Designing a minibinder against a DUF3817 protein

The target is a DUF3817 domain-containing protein from Actinomycetes.

Target sequence: MSTPETPAPADSQEPLVPLSSIQKALASYRVLAWATGLWLIALCYEMVRKYGFGDDSLSWIAVVHGWVYFAYLIATANLAVKVRWPLGRALGTLISGTVPVLGLIVEHFQTQDVKKRFGL

Starting binder sequence: SPEEMLEYKEKLVFKVVGLGATAAVAGQIPAGGDVKAVAEPIKKAALELKEQFLPPDPEMDKKVLAIADSVLKPGEKLAKALQ

Modelled complex:
Amino acid sequence: MSTPETPAPADSQEPLVPLSSIQKALASYRVLAWATGLWLIALCYEMVRKYGFGDDSLSWIAVVHGWVYFAYLIATANLAVKVRWPLGRALGTLISGTVPVLGLIVEHFQTQDVKKRFGL
Amino acid sequence: SPEEMLEYKEKLVFKVVGLGATAAVAGQIPAGGDVKAVAEPIKKAALELKEQFLPPDPEMDKKVLAIADSVLKPGEKLAKALQ
């Protein structure tokens, strides 16, 4: 396991982002991916309550989920820029948060990959 | 290259604004909420995101706001139609 505490300057893509900034961006991405994913599961429950049992009392869940997902998108974009993900990977990660469970699976693999790349 | 990174950031910002505005608007519709109520927060978020990732450019401000409007206007029409 490599421990690159002070990354060597790259010849083309300077400046490099500090490791502490990547750690913070990864933490934000993880928290918001989980918040979005769990809130999406809650939204699925709200839809069952509303359309299966005629219960409209949980409609506020959709409002909260929309803004939580927006925050997730921002955190994911920030991480993608800092670790320099290819655009396709960044967009796929953004979209994964719209599918129940998929965003959490994607979060697991993306976190492992970032940790291995940056010695975290 | 700086030009490639700028294009990357532009595309990413545009997608985030579009998806985020869509999510916020889509949340209002099941709640019976007013889509107009989220218009200013969405536009503010779009401009703040642009400031975070992109250099100052009034033309870019117009582009991110146009993306937000492209979601807000149909969202208002859909919400009204479902009333």
């Amino acid at each position: 396991m490599s421990t690159p505490e002070t990354p060597a300057p790259a010849d083309s893509q300077e400046p490099l982002v500090p490791l502490s900034s990547i750690q913070k961006a990864l933490a934000s991405y993880r928290v918001l991916a989980w918040a979005t994913g769990l809130w999406l599961i809650a939204l699925c429950y709200e839809m069952v309550r509303k359309y299966g049992f005629g219960d409209d009392s949980l409609s506020w869940i959709a409002v909260v989920h929309g803004w939580v997902y927006f925050a997730y998108l921002i955190a994911t974009a920030n991480l993608a820029v800092k670790v320099r993900w290819p655009l396709g990977r960044a967009l796929g990660t953004l979209i994964s948060g719209t599918v129940p469970v998929l965003g959490l699976i994607v979060e697991h693999f993306q976190t492992q990959d970032v940790k291995k790349r940056f010695g975290l | 290259s700086p030009e490639e990174m700028l294009e990357y950031k532009e595309k990413l910002v545009f997608k985030v604004v579009g998806l985020g505005a869509t999510a916020a608007v889509a949340g209002q519709i099941p709640a019976g909420g007013d889509v107009k109520a989220v218009a200013e927060p969405i536009k503010k978020a779009a401009l703040e995101l642009k400031e975070q990732f992109l250099p100052p450019d009034p033309e870019m401000d117009k582009k991110v706001l146009a993306i937000a409007d492209s979601v807000l206007k149909p969202g208002e029409k859909l919400a009204k139609a479902l009333q």

Nothing here is measured in a lab: every structure and outcome is a computational prediction.

1. Q: What does Y8F/G20V/P30D do to the starting binder? A: It is predicted to bind much more weakly. In the parent sequence, Tyr8 hydrogen-bonds to the backbone of target Trp85, Gly20 grazes target Phe70 and Leu73, and Pro30 rests on target Ala62. The mutations remove a hydroxyl, add bulk and introduce a charge along helix 1. Any of these could matter, but the model cannot place the variant reliably.

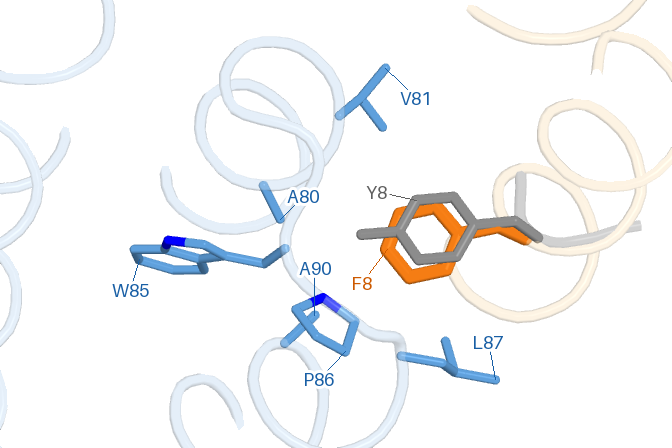
Y8F laid onto the parent's pose, with the old side chain gray, the new one orange and target residues, including Val81, Trp85 and Leu87, blue. Only one of the repeated predictions is pictured each time, with dashes for its possible hydrogen bonds; the text follows the consensus of the predictions, so the two can differ.

2. Q: How does S1D/Y8L/T22P fare? A: Expected affinity drops sharply, and no dependable pose emerges. Binder Ser1 and Thr22 have no stable target contacts to lose, but proline at 22 could disrupt helix 1. Leucine at 8 also cannot make tyrosine's hydrogen bond to target Trp85, so either folding or contact could be responsible.

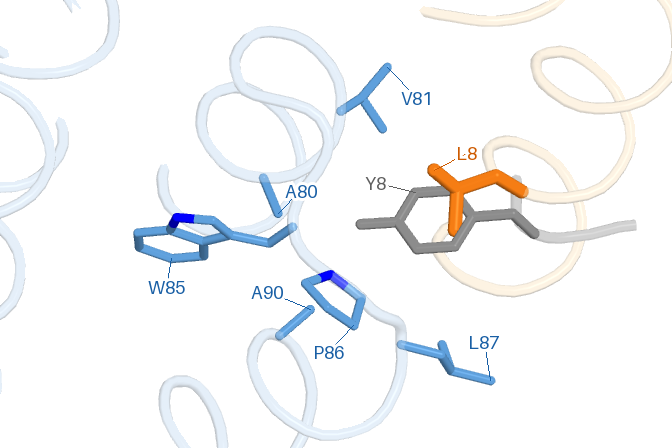
Y8L with target Val81, Trp85 and Leu87.

3. Q: What about A23L on its own? A: This design is predicted to bind more weakly. Ala23, on binder helix 1, lies against target Gly66 and Tyr69, whereas leucine keeps only Tyr69. Glycine lets a neighboring helix come very close, and alanine's methyl group probably suits that spacing better.

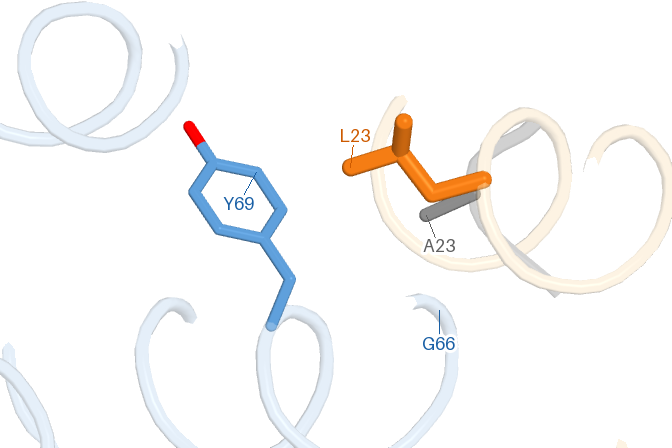
A23L with target Gly66 and Tyr69.

4. Q: What follows from L12T? A: This mutation alone is expected to reduce affinity greatly. Leu12, on binder helix 1, sits against target Ala77 in a nonpolar neighborhood. Threonine is shorter, polar and less comfortable in a helix, so it plausibly fills the site poorly, although there is no trustworthy pose to confirm this.

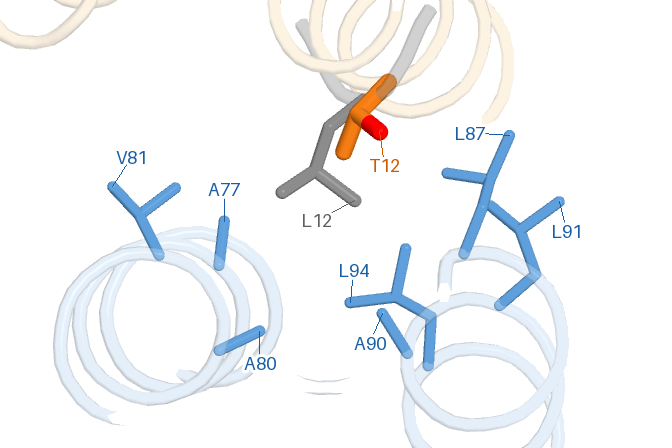
L12T laid onto the parent's pose, among target Ala77, Val81, Leu91 and Leu94.

5. Q: How does L19K/V38A/A45R compare with the parent sequence? A: Predicted binding is far weaker. Binder Leu19 normally meets target Leu73, while Val38 and Ala45 on helix 2 meet target Trp67 and Phe70, respectively. The new arrangement is uncertain, but putting charges against this greasy surface while trimming a hydrophobic side chain is likely to be costly.

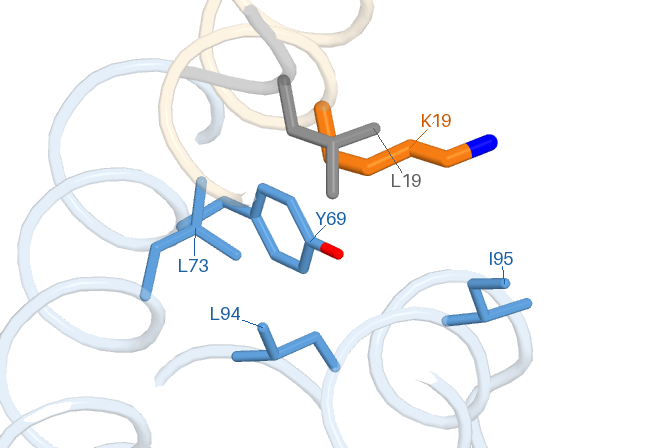
L19K with target Tyr69, Leu73, Leu94 and Ile95.

6. Q: What is the effect of F14E/G27A/P41A? A: The combination is expected to reduce affinity. Binder position 14 stays off the interface, and position 41 still touches target Trp67. Gly27 skims target Ala62 and Val63, while Ala27 skims Leu43 and Ala62. Nearby, binder Ala23, Ala24 and Pro30 lose their respective contacts with target Gly66, Trp67 and Ala62, suggesting that even an added methyl may displace this end of helix 1.

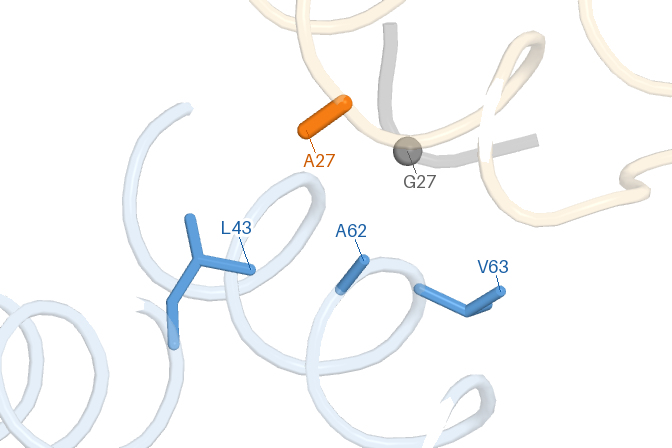
G27A with target Leu43, Ala62 and Val63.

7. Q: Where does K11W/A21Y/A24N land? A: It is predicted to bind much more weakly, despite new contacts. Binder Trp11 keeps target Leu87 and adds Leu91, and Asn24 hydrogen-bonds to target Trp67 and the Gly66 backbone. However, Tyr21 finds no steady partner, and the binder's Lys15, Ala23 and Pro30 separate from target Leu91, Gly66 and Ala62. The hydrogen bonds may not repay the cost of burying a polar group and disturbing the fit.

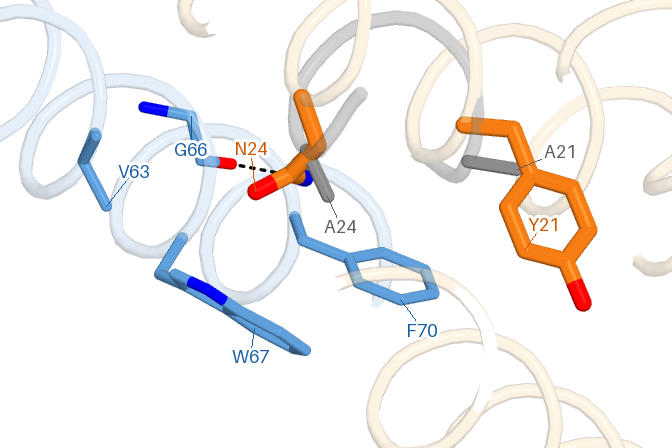
A24N and A21Y with target Gly66, Trp67 and Phe70.

8. Q: And A21L alone? A: A large loss of affinity is predicted. On binder helix 1, leucine makes fuller contact with target Phe70 than alanine does, but Val38 and Pro41 on helix 2 lose hold of target Trp67. Extra bulk on one helix seems to lift the other away.

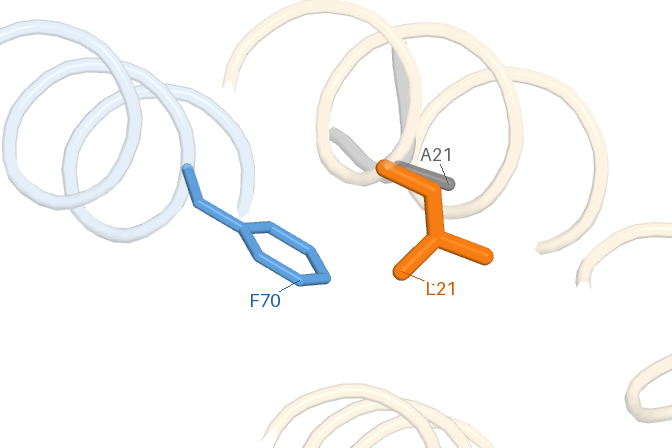
A21L with target Phe70.

9. Q: What happens with K15A? A: The design is predicted to bind more tightly and becomes the parent sequence. Lys15, on binder helix 1, leans on target Leu91, whereas alanine only brushes Leu91 and Leu94. Binder Tyr8 gains packing against target Trp85, and the Pro30 backbone gains a hydrogen bond to target Ser59. Removing a long, charged side chain from beside these leucines may let the helix settle.

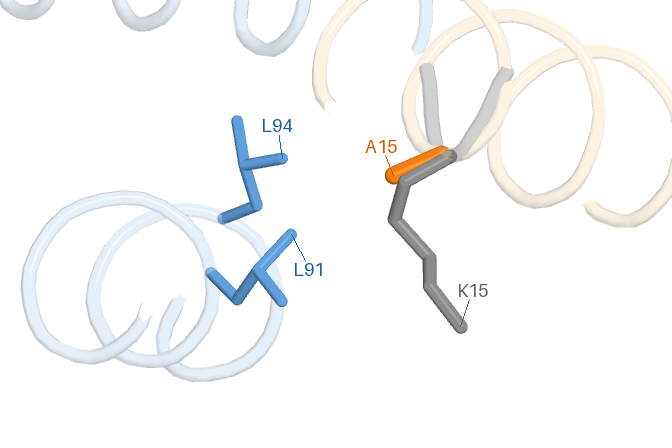
K15A with target Leu91 and Leu94.

10. Q: With Ala15 in place, what does Y8N/V16F/A23Y do? A: It is expected to reduce affinity severely. In the parent sequence, Tyr8 hydrogen-bonds to the target backbone at Ala80 and Trp85, Val16 nestles among target Leu73, Ile74 and Leu94, and Ala23 faces target Gly66. Asparagine may be too short and the new rings too large, though no reliable pose is available to tell.

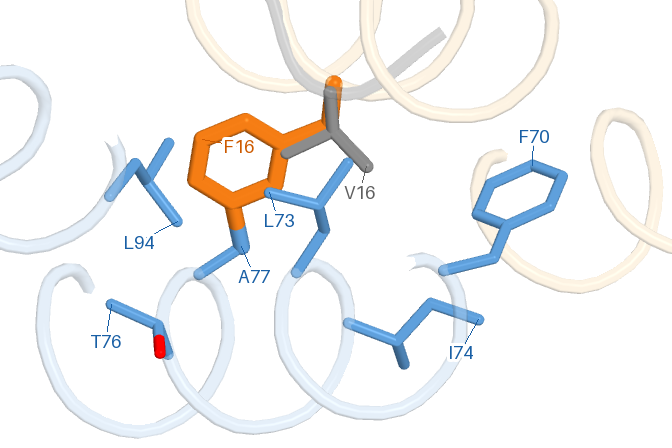
V16F with target Phe70, Leu73, Ile74 and Leu94.

11. Q: How does the binder respond to V16Y/G20K/L49N? A: Modelled binding is much weaker, with no well-defined complex. Binder Val16 and, from helix 2, Leu49 both normally touch target Ile74, while Gly20 lies by target Phe70 and Leu73. Each mutation brings a polar or charged group to this hydrophobic stretch, and those at 16 and 20 may also crowd it.

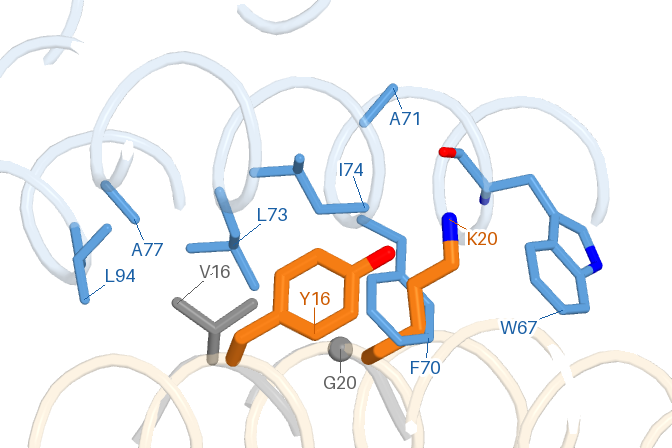
V16Y and G20K laid onto the parent's pose, with target Phe70, Leu73 and Ile74.

12. Q: What comes of K11F/A23S/G27L? A: Predicted affinity falls steeply. Binder Phe11 touches target Leu87 as lysine does, and Ser23 keeps target Tyr69 but loses Gly66. Leu27 reaches target Leu43 and His65, yet binder Ala24 leaves target Trp67, and Pro30 leaves target Ser59 and Ala62. As in design 6, a side chain at 27 may be unseating its neighbors.

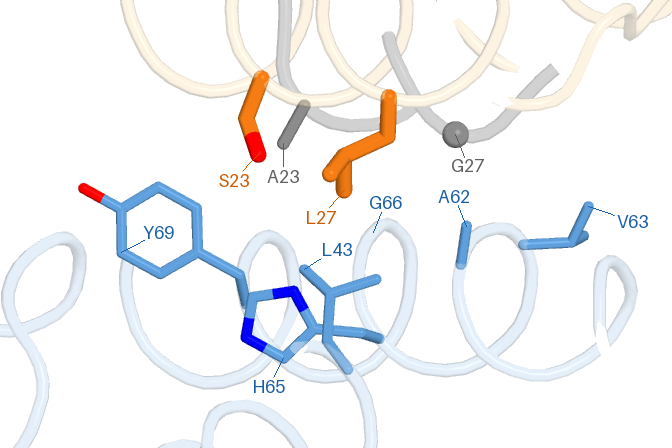
G27L and A23S with target Leu43, His65, Gly66 and Tyr69.

13. Q: What about S1F/L12V/G20I? A: This design is predicted to bind far more weakly, and its placement is unresolved. Binder Ser1 lies outside the interface, making the other mutations likelier causes. Valine at 12 shortens the side chain facing target Ala77, much as threonine does, and isoleucine at 20 needs room beside target Phe70 and Leu73.

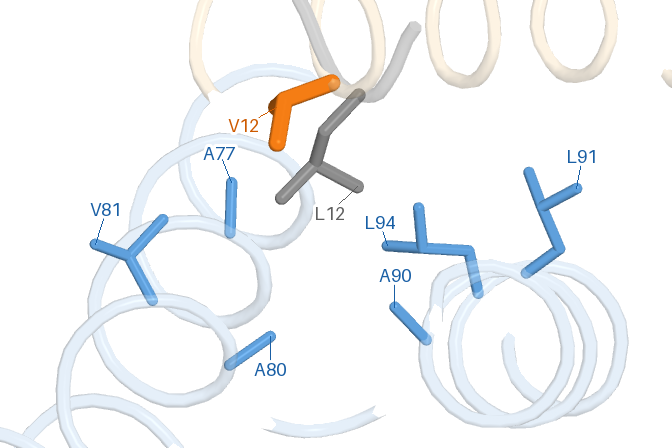
L12V with target Ala77, Val81, Leu91 and Leu94.

14. Q: How does K11E/A24V/P30H fare? A: It is expected to enhance affinity, and all three mutations join the parent sequence. Binder Glu11 still touches target Leu87. Val24 keeps target Trp67 and adds Phe70, which binder Val16 now reaches too. His30 gives up proline's backbone hydrogen bond to target Ser59 but retains the one to Lys50 and the contact with Ala62. It also hydrogen-bonds to target Glu46 and lies against Met47 and Tyr51. The broader contacts at 24 and 30 plausibly help, though neither mutation is tested alone.

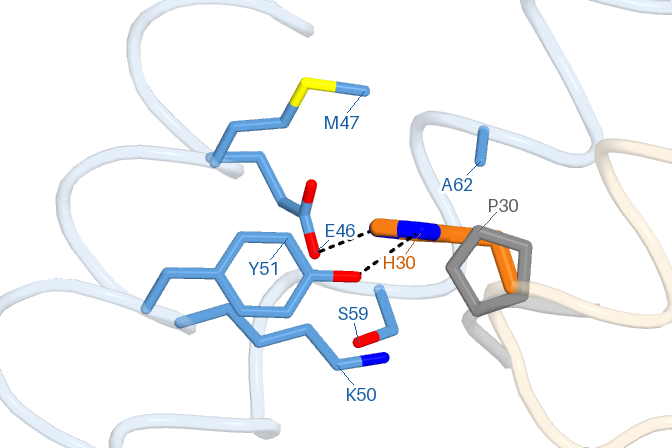
P30H with target Glu46, Met47, Lys50 and Tyr51.

15. Q: What does G20Y/P41V/F53S do to this parent sequence? A: Much weaker binding is predicted. Binder Tyr20 presses against target Trp67 and Phe70, but Val16 and Val24 lose Phe70, and His30 loses target Met47. On helix 2, Val41 preserves the Trp67 contact, while Ser53 abandons phenylalanine's hold on target Ala77, Asn78 and Val81. Both crowding at 20 and the missing ring at 53 could contribute.

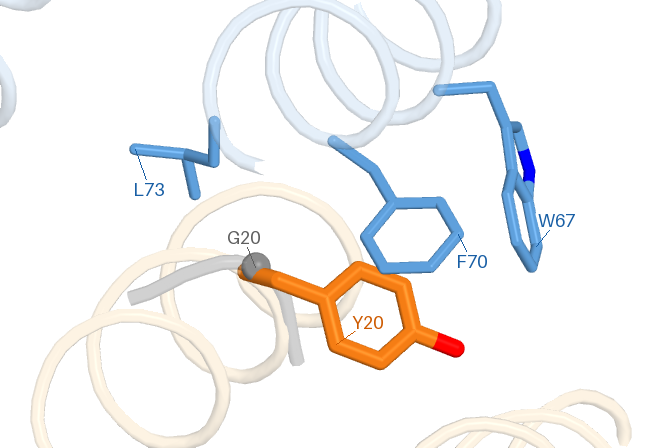
G20Y with target Trp67, Phe70 and Leu73.

16. Q: What is the effect of K9R/P56D/D69E? A: Predicted affinity is essentially unchanged, so the parent sequence stays. Binder Arg9 touches target Val81 more lightly than lysine does, and Met5 loses target Arg84, suggesting some tolerance at this edge. Binder positions 56, in a loop, and 69, on helix 3, make no lasting target contact before or after.

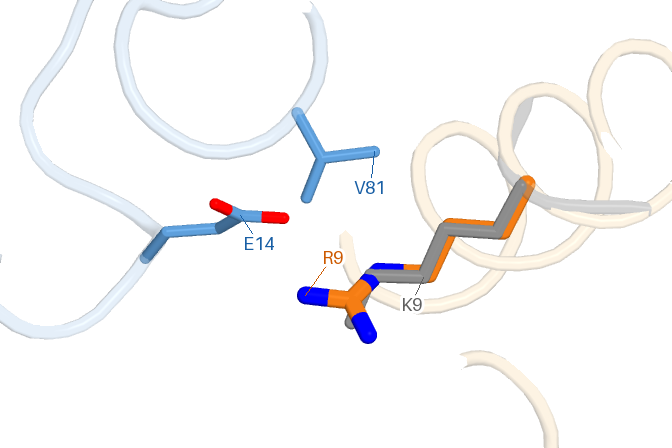
K9R with target Glu14 and Val81.

The best overall is design 14, which carries K11E/K15A/A24V/P30H and is predicted to bind far more tightly than the starting binder, with a confidently modelled interface.

Final binder sequence: SPEEMLEYKEELVFAVVGLGATAVVAGQIHAGGDVKAVAEPIKKAALELKEQFLPPDPEMDKKVLAIADSVLKPGEKLAKALQ

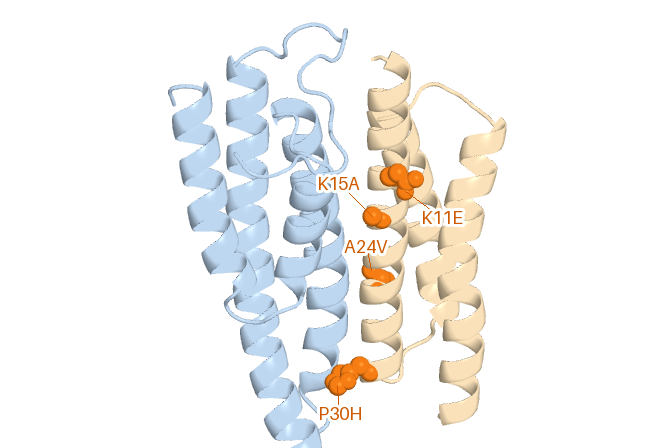
The final complex, with the target pale blue, the binder pale orange and the side chains of K11E/K15A/A24V/P30H as orange spheres.

For this target, the predictions favor a closely fitting, mostly hydrophobic face built from two helices. On binder helix 1, that means tyrosine at 8 to hydrogen-bond to the target's Trp85 backbone, leucine at 12 against target Ala77, and aliphatic Val16 and Leu19 against target Leu73 and Leu94. Alanine is preferred to lysine at 15. Valine at 24, against target Trp67 and Phe70, and histidine at 30, by target Glu46, are favored as a set with Glu11. On helix 2, nonpolar Val38, Pro41 and Ile42 cover target Trp67, Ala45 and Leu49 meet target Phe70 and Ile74, and the Phe53 ring spans target Ala77, Asn78 and Val81.

The predictions also favor keeping glycine at binder positions 20 and 27 and alanine at 21 and 23, although the evidence for the glycines comes only from combined mutations. They argue against shortening Leu12, putting polar groups in the hydrophobic center of the interface, and adding bulk that gains a local contact at the expense of its neighbors.